Side-chain edits in a minibinder against a Demequina single-stranded DNA-binding protein

The target was a single-stranded DNA-binding protein from an unclassified Demequina, possibly one domain of it.

Target sequence: MGRIGPGEETESHMAYIATGRVATEPELASADDGVEICTFRLAATRLDRCGNPQTEWFMVRLHGDDAAVARDTIAKGADVVATGTLRPVPGESRMLIDGASVALSG

Starting 65-residue binder: DLKKYLKKNYKVKEDDPDVKKYLELYEKAPSPELREKIKKVMKKNGGKFSLKANVALAIYILQNQ

The predicted pose of the binder on its target:
């Protein structure tokens, strides 16, 4: 549970914020409804309570215009912030940040 | 000035909740240095990324100081 704590409000429901490095080249595809989807893996680093660095792995999925922008502007190795709805991925231990908005952080 | 920049670079309404949130974060920044960092990073993005992503970036910057 590496999400925002109870004292920090991200405004709307279920918004999760992760920061880290893009670990795979963003891939653009079309969903069943014709909407573009961009996906990549994110290596998010945060400090635990003892100050030790911990890496959390996410899949990030962007839809529509955000997906096209991400494919055109985000490369493997980039430092980014991602925000979206945290969802489980069937058969995987890592979580998905879905409906994501992403910006370069670094 | 910052509000004008947001409206110019993003297709947002005057009452857009992301505009409101961004300005709130900017004003809540505990130092002029952080306020300028938040503004500088957003201007570097040049409106290429969504305003929602820039709000998340501002939150991240404030949380990691």
């Amino acid at each position: 549970m590496g999400r925002i704590g109870p004292g920090e409000e991200t405004e709307s429901h279920m918004a999760y914020i992760a920061t880290g490095r893009v670990a795979t080249e963003p891939e653009l595809a079309s969903a069943d409804d014709g909407v573009e989807i961009c996906t990549f893996r994110l290596a998010a680093t945060r400090l635990d309570r003892c100050g030790n660095p911990q890496t959390e792995w996410f899949m990030v999925r962007l839809h529509g215009d955000d997906a096209a922008v991400a494919r055109d502007t985000i490369a493997k190795g980039a430092d980014v912030v991602a925000t979206g709805t945290l969802r489980p991925v069937p058969g995987e231990s890592r979580m998905l940040i879905d409906g994501a908005s992403v910006a370069l952080s670094g | 000035d910052l509000k004008k920049y947001l409206k110019k670079n993003y297709k947002v309404k005057e009452d857009d909740p992301d505009v409101k949130k961004y300005l709130e974060l900017y004003e809540k920044a505990p130092s002029p240095e952080l306020r300028e960092k938040i503004k500088k990073v957003m201007k570097k993005n040049g409106g290429k990324f969504s305003l929602k992503a820039n709000v998340a970036l501002a939150i991240y910057i404030l949380q990691n100081q």

The target's site comprised strand residues Ile17, Thr19, Val81, Thr83 and Ser101 to Leu104, helical residues Val69 and Thr73, and loop residues Pro6, Ile74, Ser105 and Gly106. The binder initially met it through helix 4 and the preceding loop.

All structures and outcomes here were computed by a model, with no experimental check. Each trial was compared with the baseline, the best design up to that point. Edited residues belong to the binder, and their contact partners to the target.

Trial 1. Lys48→Val was combined with Lys52→Gln. Lys48, in the loop, grazed Val69, while Lys52, in helix 4, rested against Ser101. The variant underperformed in silico and could not be placed reliably on the target. Each edit removed a positive charge, but their effects could not be separated.

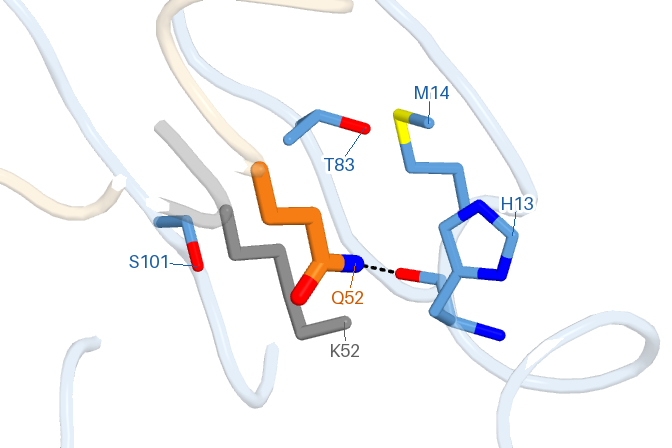
Lys52→Gln near target His13, Met14, Thr83 and Ser101, with the old side chain gray, the new one orange and target residues blue. Dashes in these pictures mark polar contacts in a single prediction; only those that persist from model to model count as bonds in the text.

Trial 2. Ala53→Ile enlarged a helix 4 residue that lay against Ser101, Val102 and Ala103. The predicted effect was strongly negative, and no dependable binding mode emerged. The helix probably approached this strand too closely to accommodate a larger, branched side chain.

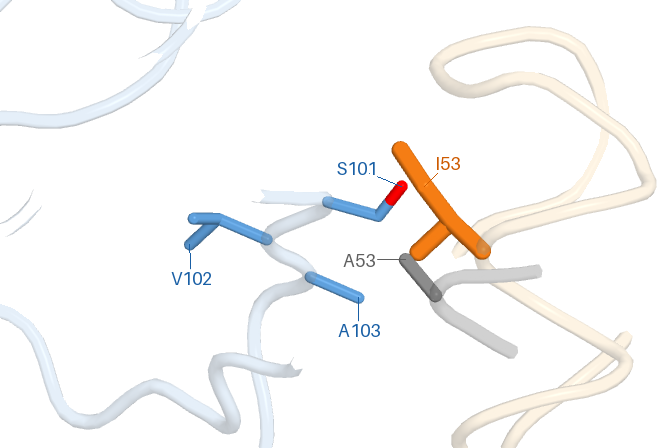
Ala53→Ile beside target Ser101, Val102 and Ala103.

Trial 3. Phe49→Leu was paired with Lys52→Glu. The ring of Phe49 reached from the loop to Thr73, Ile74, Ala103 and Leu104, and Lys52 touched Ser101. The variant was much less likely to bind, by the model, and its position was uncertain. Reduced hydrophobic coverage, charge reversal or both could have been responsible.

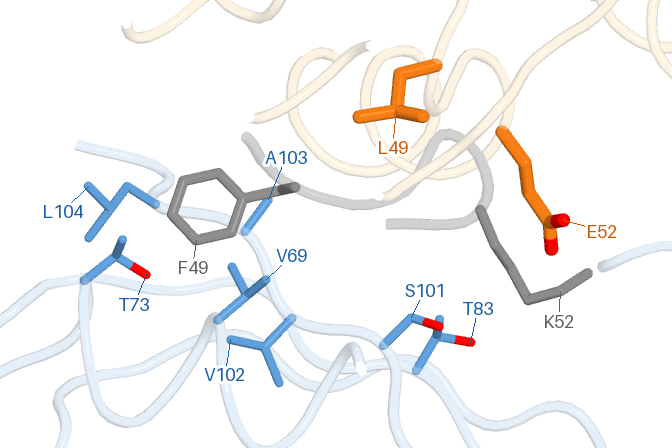
Phe49→Leu and Lys52→Glu, overlaid on the earlier pose, with target Val69, Thr73, Thr83 and Ser101 to Leu104.

Trial 4. Phe49→Tyr added a hydroxyl to the ring contacting Thr73, Ile74, Ala103 and Leu104, while Asn54→Val replaced a helix 4 residue with no persistent target contact. The pair was predicted to be highly beneficial and entered the baseline. Tyr49 kept those contacts, reached Val69 and hydrogen-bonded to Thr73. Val54 brushed Ala103, and the unedited Tyr60 gained a hydrogen bond to Thr19. Tyrosine plausibly suited a hydrophobic patch with a polar rim, although neither edit could be credited alone.

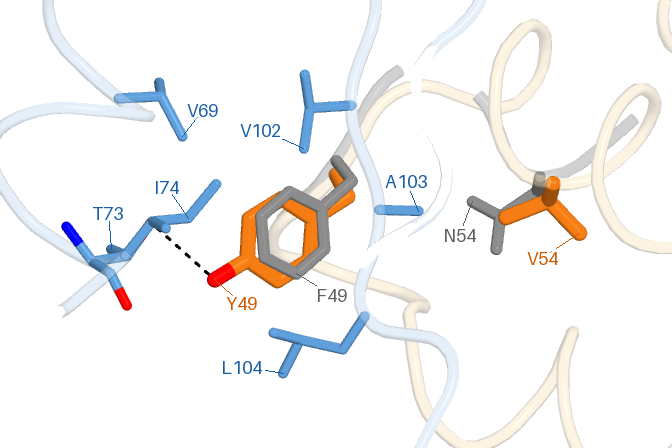
Phe49→Tyr and Asn54→Val with target Val69, Thr73, Ile74 and Val102 to Leu104.

Trial 5. Tyr60→Ser removed the helix 4 ring that leaned on Thr19 and hydrogen-bonded to it. The variant underperformed badly in silico, with no trustworthy placement. Serine retained a hydroxyl but presumably lacked the reach and surface to replace tyrosine.

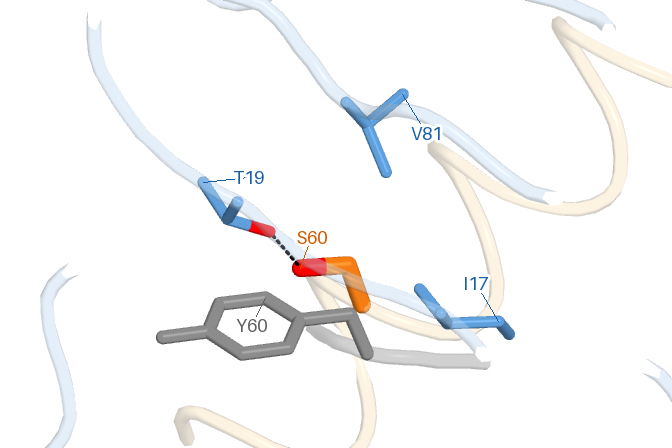
Tyr60→Ser near target Ile17, Thr19 and Val81.

Trial 6. Lys21→Tyr was made together with Lys48→Gln. Lys21, in helix 2, had no lasting target contact, and Lys48 skimmed Val69. The combination was predicted to be strongly deleterious, and the model did not settle on a complex. Such sparse contacts did not explain the loss, though this was another unfavorable variant lacking Lys48.

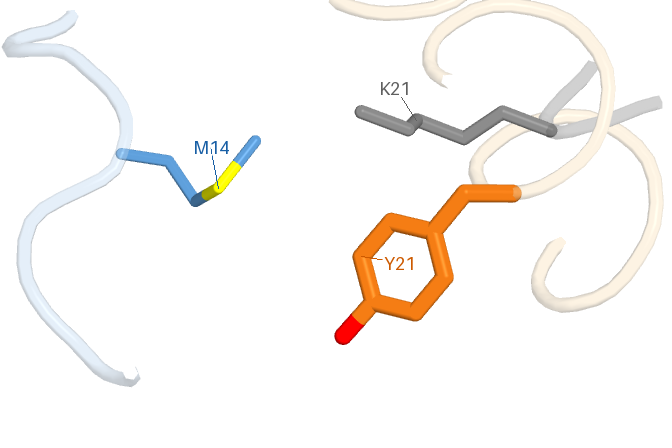
Lys21→Tyr, overlaid on the earlier pose, near target Met14.

Trial 7. Tyr49→Thr and Leu57→Glu were introduced together. Tyr49 covered Val69, Thr73, Ile74, Ala103 and Leu104 and hydrogen-bonded to Thr73; Leu57, in helix 4, sat against Val81 and Ser105. The predicted effect was severely negative, leaving no credible docked arrangement. Threonine was probably too short to span the patch, and glutamate ill suited to nonpolar Val81, but either might have sufficed.

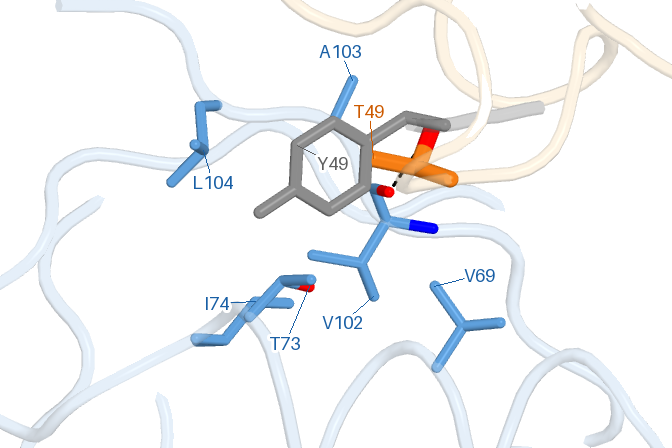
Tyr49→Thr with target Val69, Thr73, Ile74 and Val102 to Leu104.

Trial 8. Lys52→Glu, now alone, reversed the charge of the residue touching Ser101. By the model, this design was far less likely to bind, and its orientation was unresolved. The target's net negative charge may have disfavored an acidic group here. This edit could therefore have accounted for trial 3, leaving the effect of Phe49→Leu unknown.

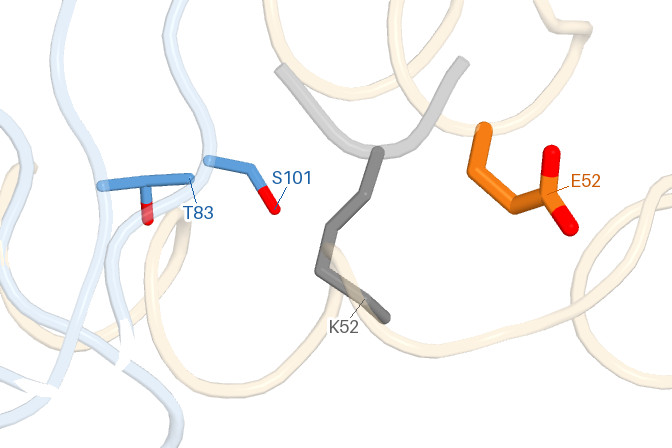
Lys52→Glu, overlaid on the earlier pose, near target Thr83 and Ser101.

Trial 9. Val54→Ser put a small polar residue where valine had lightly touched Ala103. The edit was predicted to be highly deleterious. Ser54 made no sustained target contact. Losing so marginal a contact seemed insufficient explanation, so valine may also have supported the binder's own hydrophobic packing.

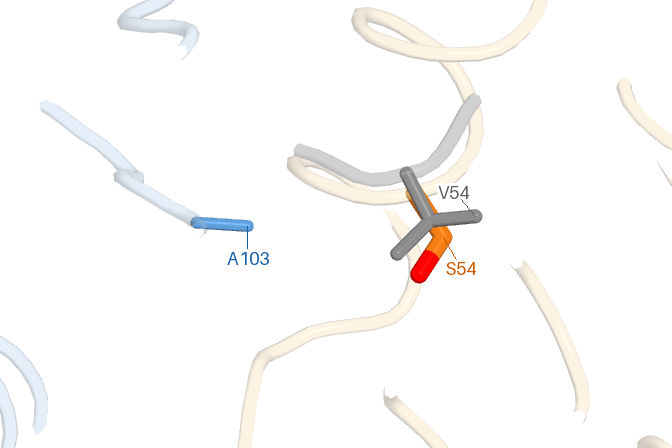
Val54→Ser near target Ala103.

Trial 10. Val41→Ala trimmed a helix 3 residue that had no regular contact with the target. The variant outperformed the baseline in silico and replaced it. Ala41 also stayed clear of the target, but the binder's Asn45 gained contact with Ala103. Alanine, being smaller and more helix-favoring, may have let helix 3 settle closer.

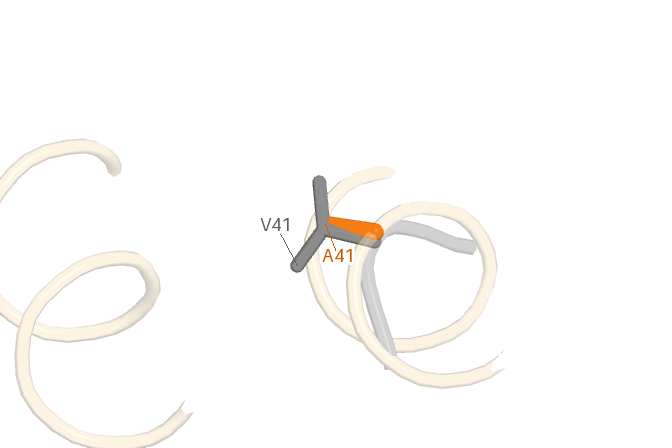
Val41→Ala, with no target residue near enough to draw.

Trial 11. Lys44→Leu accompanied Lys48→Val. Lys44, in helix 3, hydrogen-bonded to the backbone of Gly106, and Lys48 marginally contacted Val69. A large negative effect was predicted, and the binder could not be positioned with confidence. Two charges and a hydrogen-bond donor were removed at once, so this trial alone could not identify the cause.

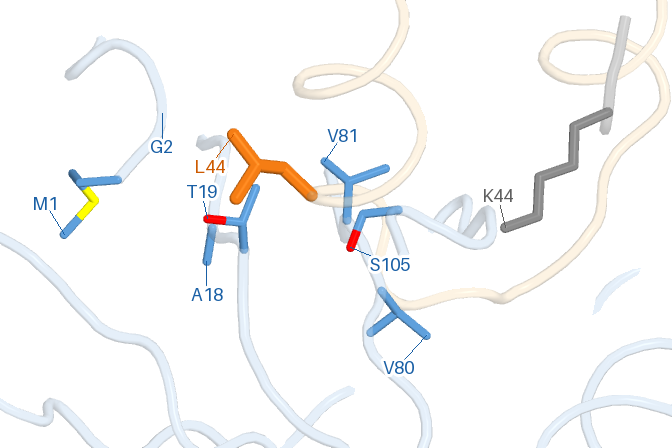
Lys44→Leu, overlaid on the earlier pose, with target Met1, Gly2, Ala18, Thr19, Val80, Val81 and Ser105.

Trial 12. Tyr60→Ser was repeated on the newer baseline, where the ring still lay against Thr19 but without the hydrogen bond. The variant again underperformed by a wide margin in silico. Ser60 only grazed Thr19, and the binder shifted on the target. This suggested that the ring's bulk mattered independently of hydrogen bonding.

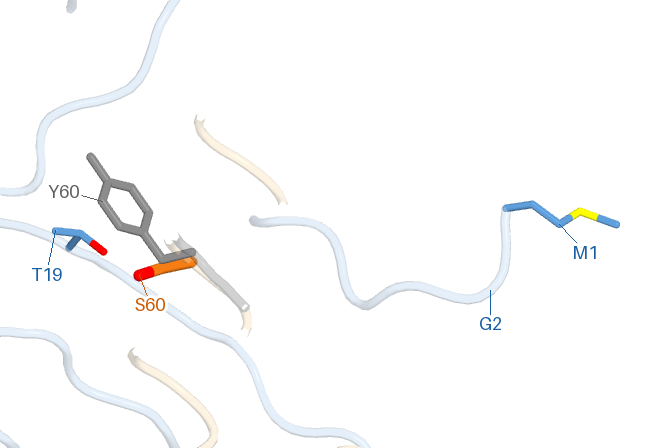
Tyr60→Ser near target Met1, Gly2 and Thr19.

Trial 13. Lys28→Gln removed a charge from helix 2, at a position lacking any stable target contact. The edit was predicted to be essentially neutral and was not retained. Gln28 likewise stayed off the interface, where one long polar side chain could apparently substitute for another.

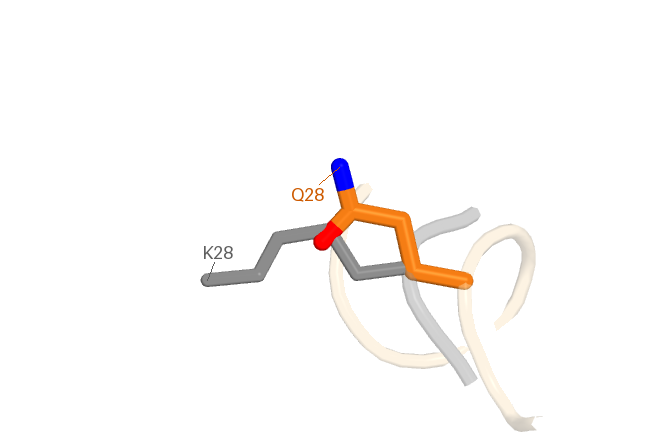
Lys28→Gln, with no target residue within drawing range.

Trial 14. Gly46→Ala added a methyl group in the loop after helix 3, where glycine made no consistent target contact. The resulting design was more likely to bind, by the model, and became the baseline. Ala46 formed no such contact either. It may have acted indirectly, by stiffening the loop that carried Tyr49.

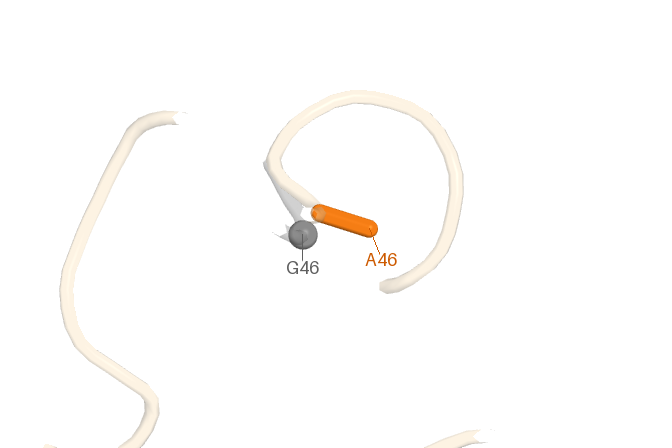
Gly46→Ala, with no target residue close enough to show.

Trial 15. Lys44→Leu, this time alone, removed the amine that hydrogen-bonded to the Gly106 backbone. The predicted effect was roughly neutral, and the baseline kept lysine. Leu44 nestled against Leu104, perhaps offsetting the lost bond with hydrophobic contact. The loss in trial 11 thus more likely arose from Lys48→Val or the pairing, although the baseline had since changed.

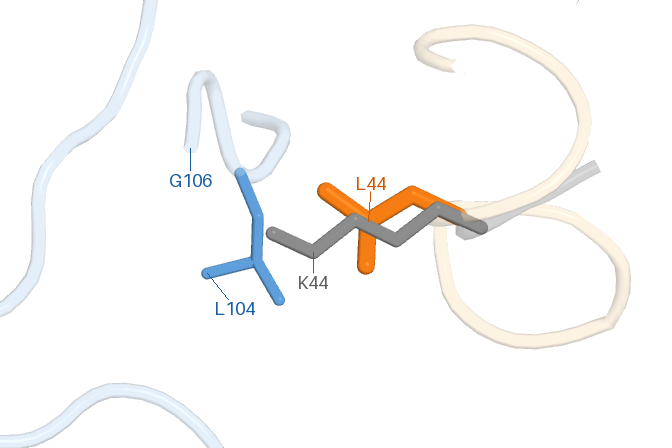
Lys44→Leu beside target Leu104 and Gly106.

Trial 16. Lys44→Glu placed an acid at the same position, where lysine bonded to Gly106. This was predicted to be strongly deleterious. Glu44 held no steady contact. The binder's Asn45 lost both its packing and its backbone hydrogen bond with Leu104, and Tyr49 lost Ile74, although Tyr49 gained packing against Thr73, and Lys52 against Thr83. Since leucine was tolerated, the likely problem was repulsion, perhaps from the carboxylate at Gly106, where the modelled chain ended.

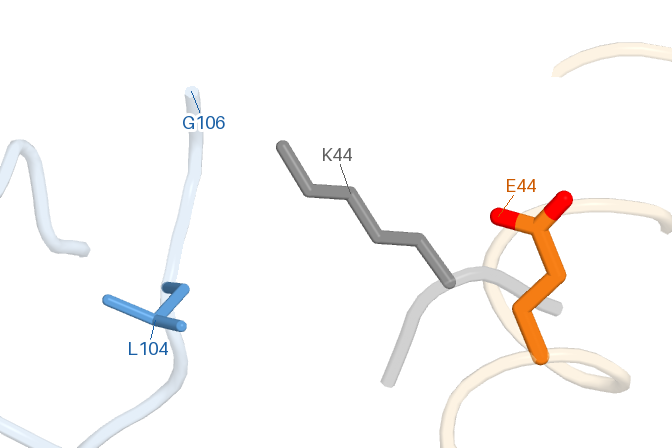
Lys44→Glu near target Leu104 and Gly106.

Trial 17. Leu57→Tyr introduced an aromatic ring where leucine fitted against Val81 and Ser105. The variant was far less likely to bind, by the model, which found no convincing placement. The space probably suited a medium aliphatic side chain and could not accept a longer, rigid one.

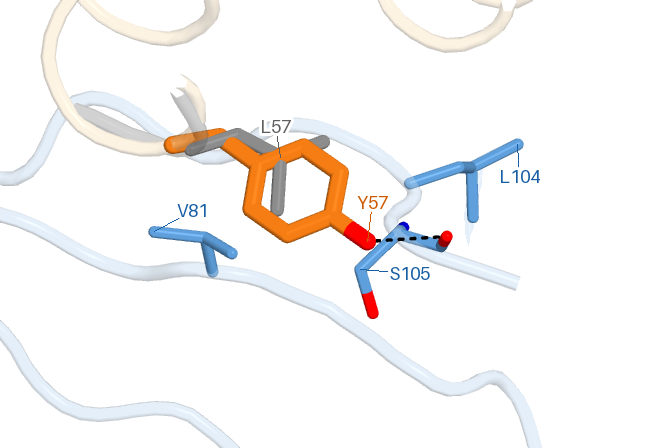
Leu57→Tyr with target Val81, Leu104 and Ser105.

Trial 18. Lys21→Glu was coupled with Val54→Pro. Lys21 had no enduring target contact, and Val54 just reached Ala103. In silico, the pair underperformed severely. Glu21 remained off the target and Pro54 still brushed Ala103, but the binder moved, and Tyr49 lost Ile74, Ala103 and Leu104. Proline may have distorted helix 4, though the charge reversal could also have contributed.

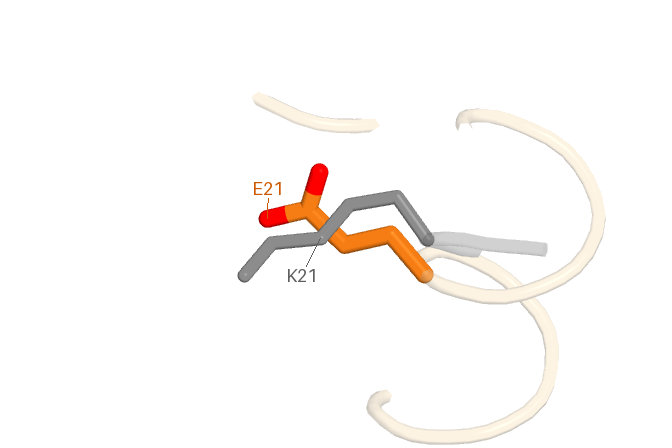
Lys21→Glu, with no target residue sufficiently close to draw.

Trial 19. Ala53→Thr was joined by Tyr60→Asp. Ala53 sat against Ser101, Val102 and Ala103, and Tyr60 against Thr19. The predicted effect was strongly negative, with no reliable complex. Neither edit was isolated, but crowding at position 53 and loss of the ring at 60 both echoed earlier trials.

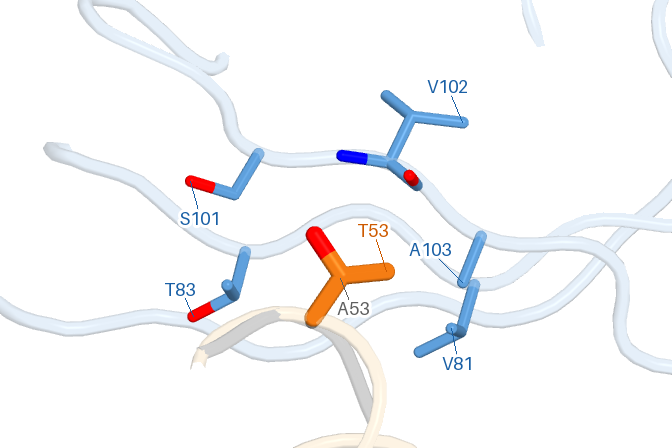
Ala53→Thr, overlaid on the earlier pose, with target Val81, Thr83 and Ser101 to Ala103.

The best design overall came from trial 14 and carried Val41→Ala, Gly46→Ala, Phe49→Tyr and Asn54→Val. It far outperformed the starting design in silico, and its interface was predicted with confidence.

Final binder sequence: DLKKYLKKNYKVKEDDPDVKKYLELYEKAPSPELREKIKKAMKKNAGKYSLKAVVALAIYILQNQ

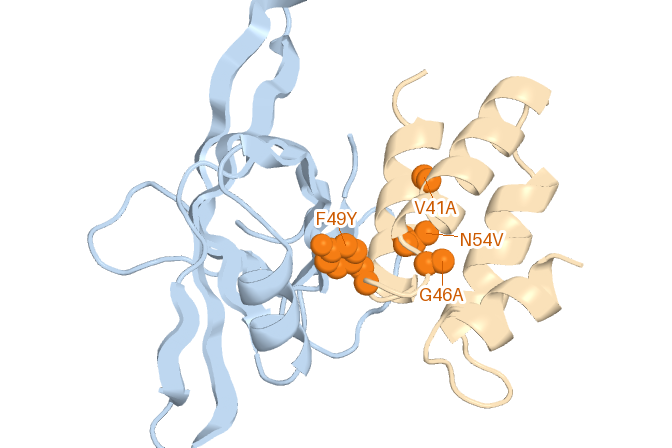
The final complex, with the target pale blue, the binder pale orange and side chains differing from the start as orange spheres.

For this target, the predictions favored a closely fitted, largely hydrophobic interface with hydrogen bonds at its edge. The binder's Tyr49 made the broadest contact, covering Val69, Ile74 and Val102 to Leu104 while hydrogen-bonding to Thr73. Along helix 4, they favored a small residue at 53 against Ser101 to Ala103, leucine at 57 against Val81 and Ser105, and a large ring at 60 against Thr19. The binder's Ala56 and Ile59 met Ile17, with Ala56 also touching Thr83, and its Asn45 contacted Ala103 and bonded to the Leu104 backbone; these three were never varied. Position 44 accepted either lysine, bonding to Gly106, or leucine, touching Leu104. Behind the interface, alanine was preferred at 41 and 46, and valine at 54.

The predictions disfavored glutamate at binder positions 44 and 52, added bulk at 53 and 57, and serine at 54 and 60. Replacing Lys48, shrinking residue 49 and placing proline in helix 4 also appeared unfavorable, but were tested only alongside other edits.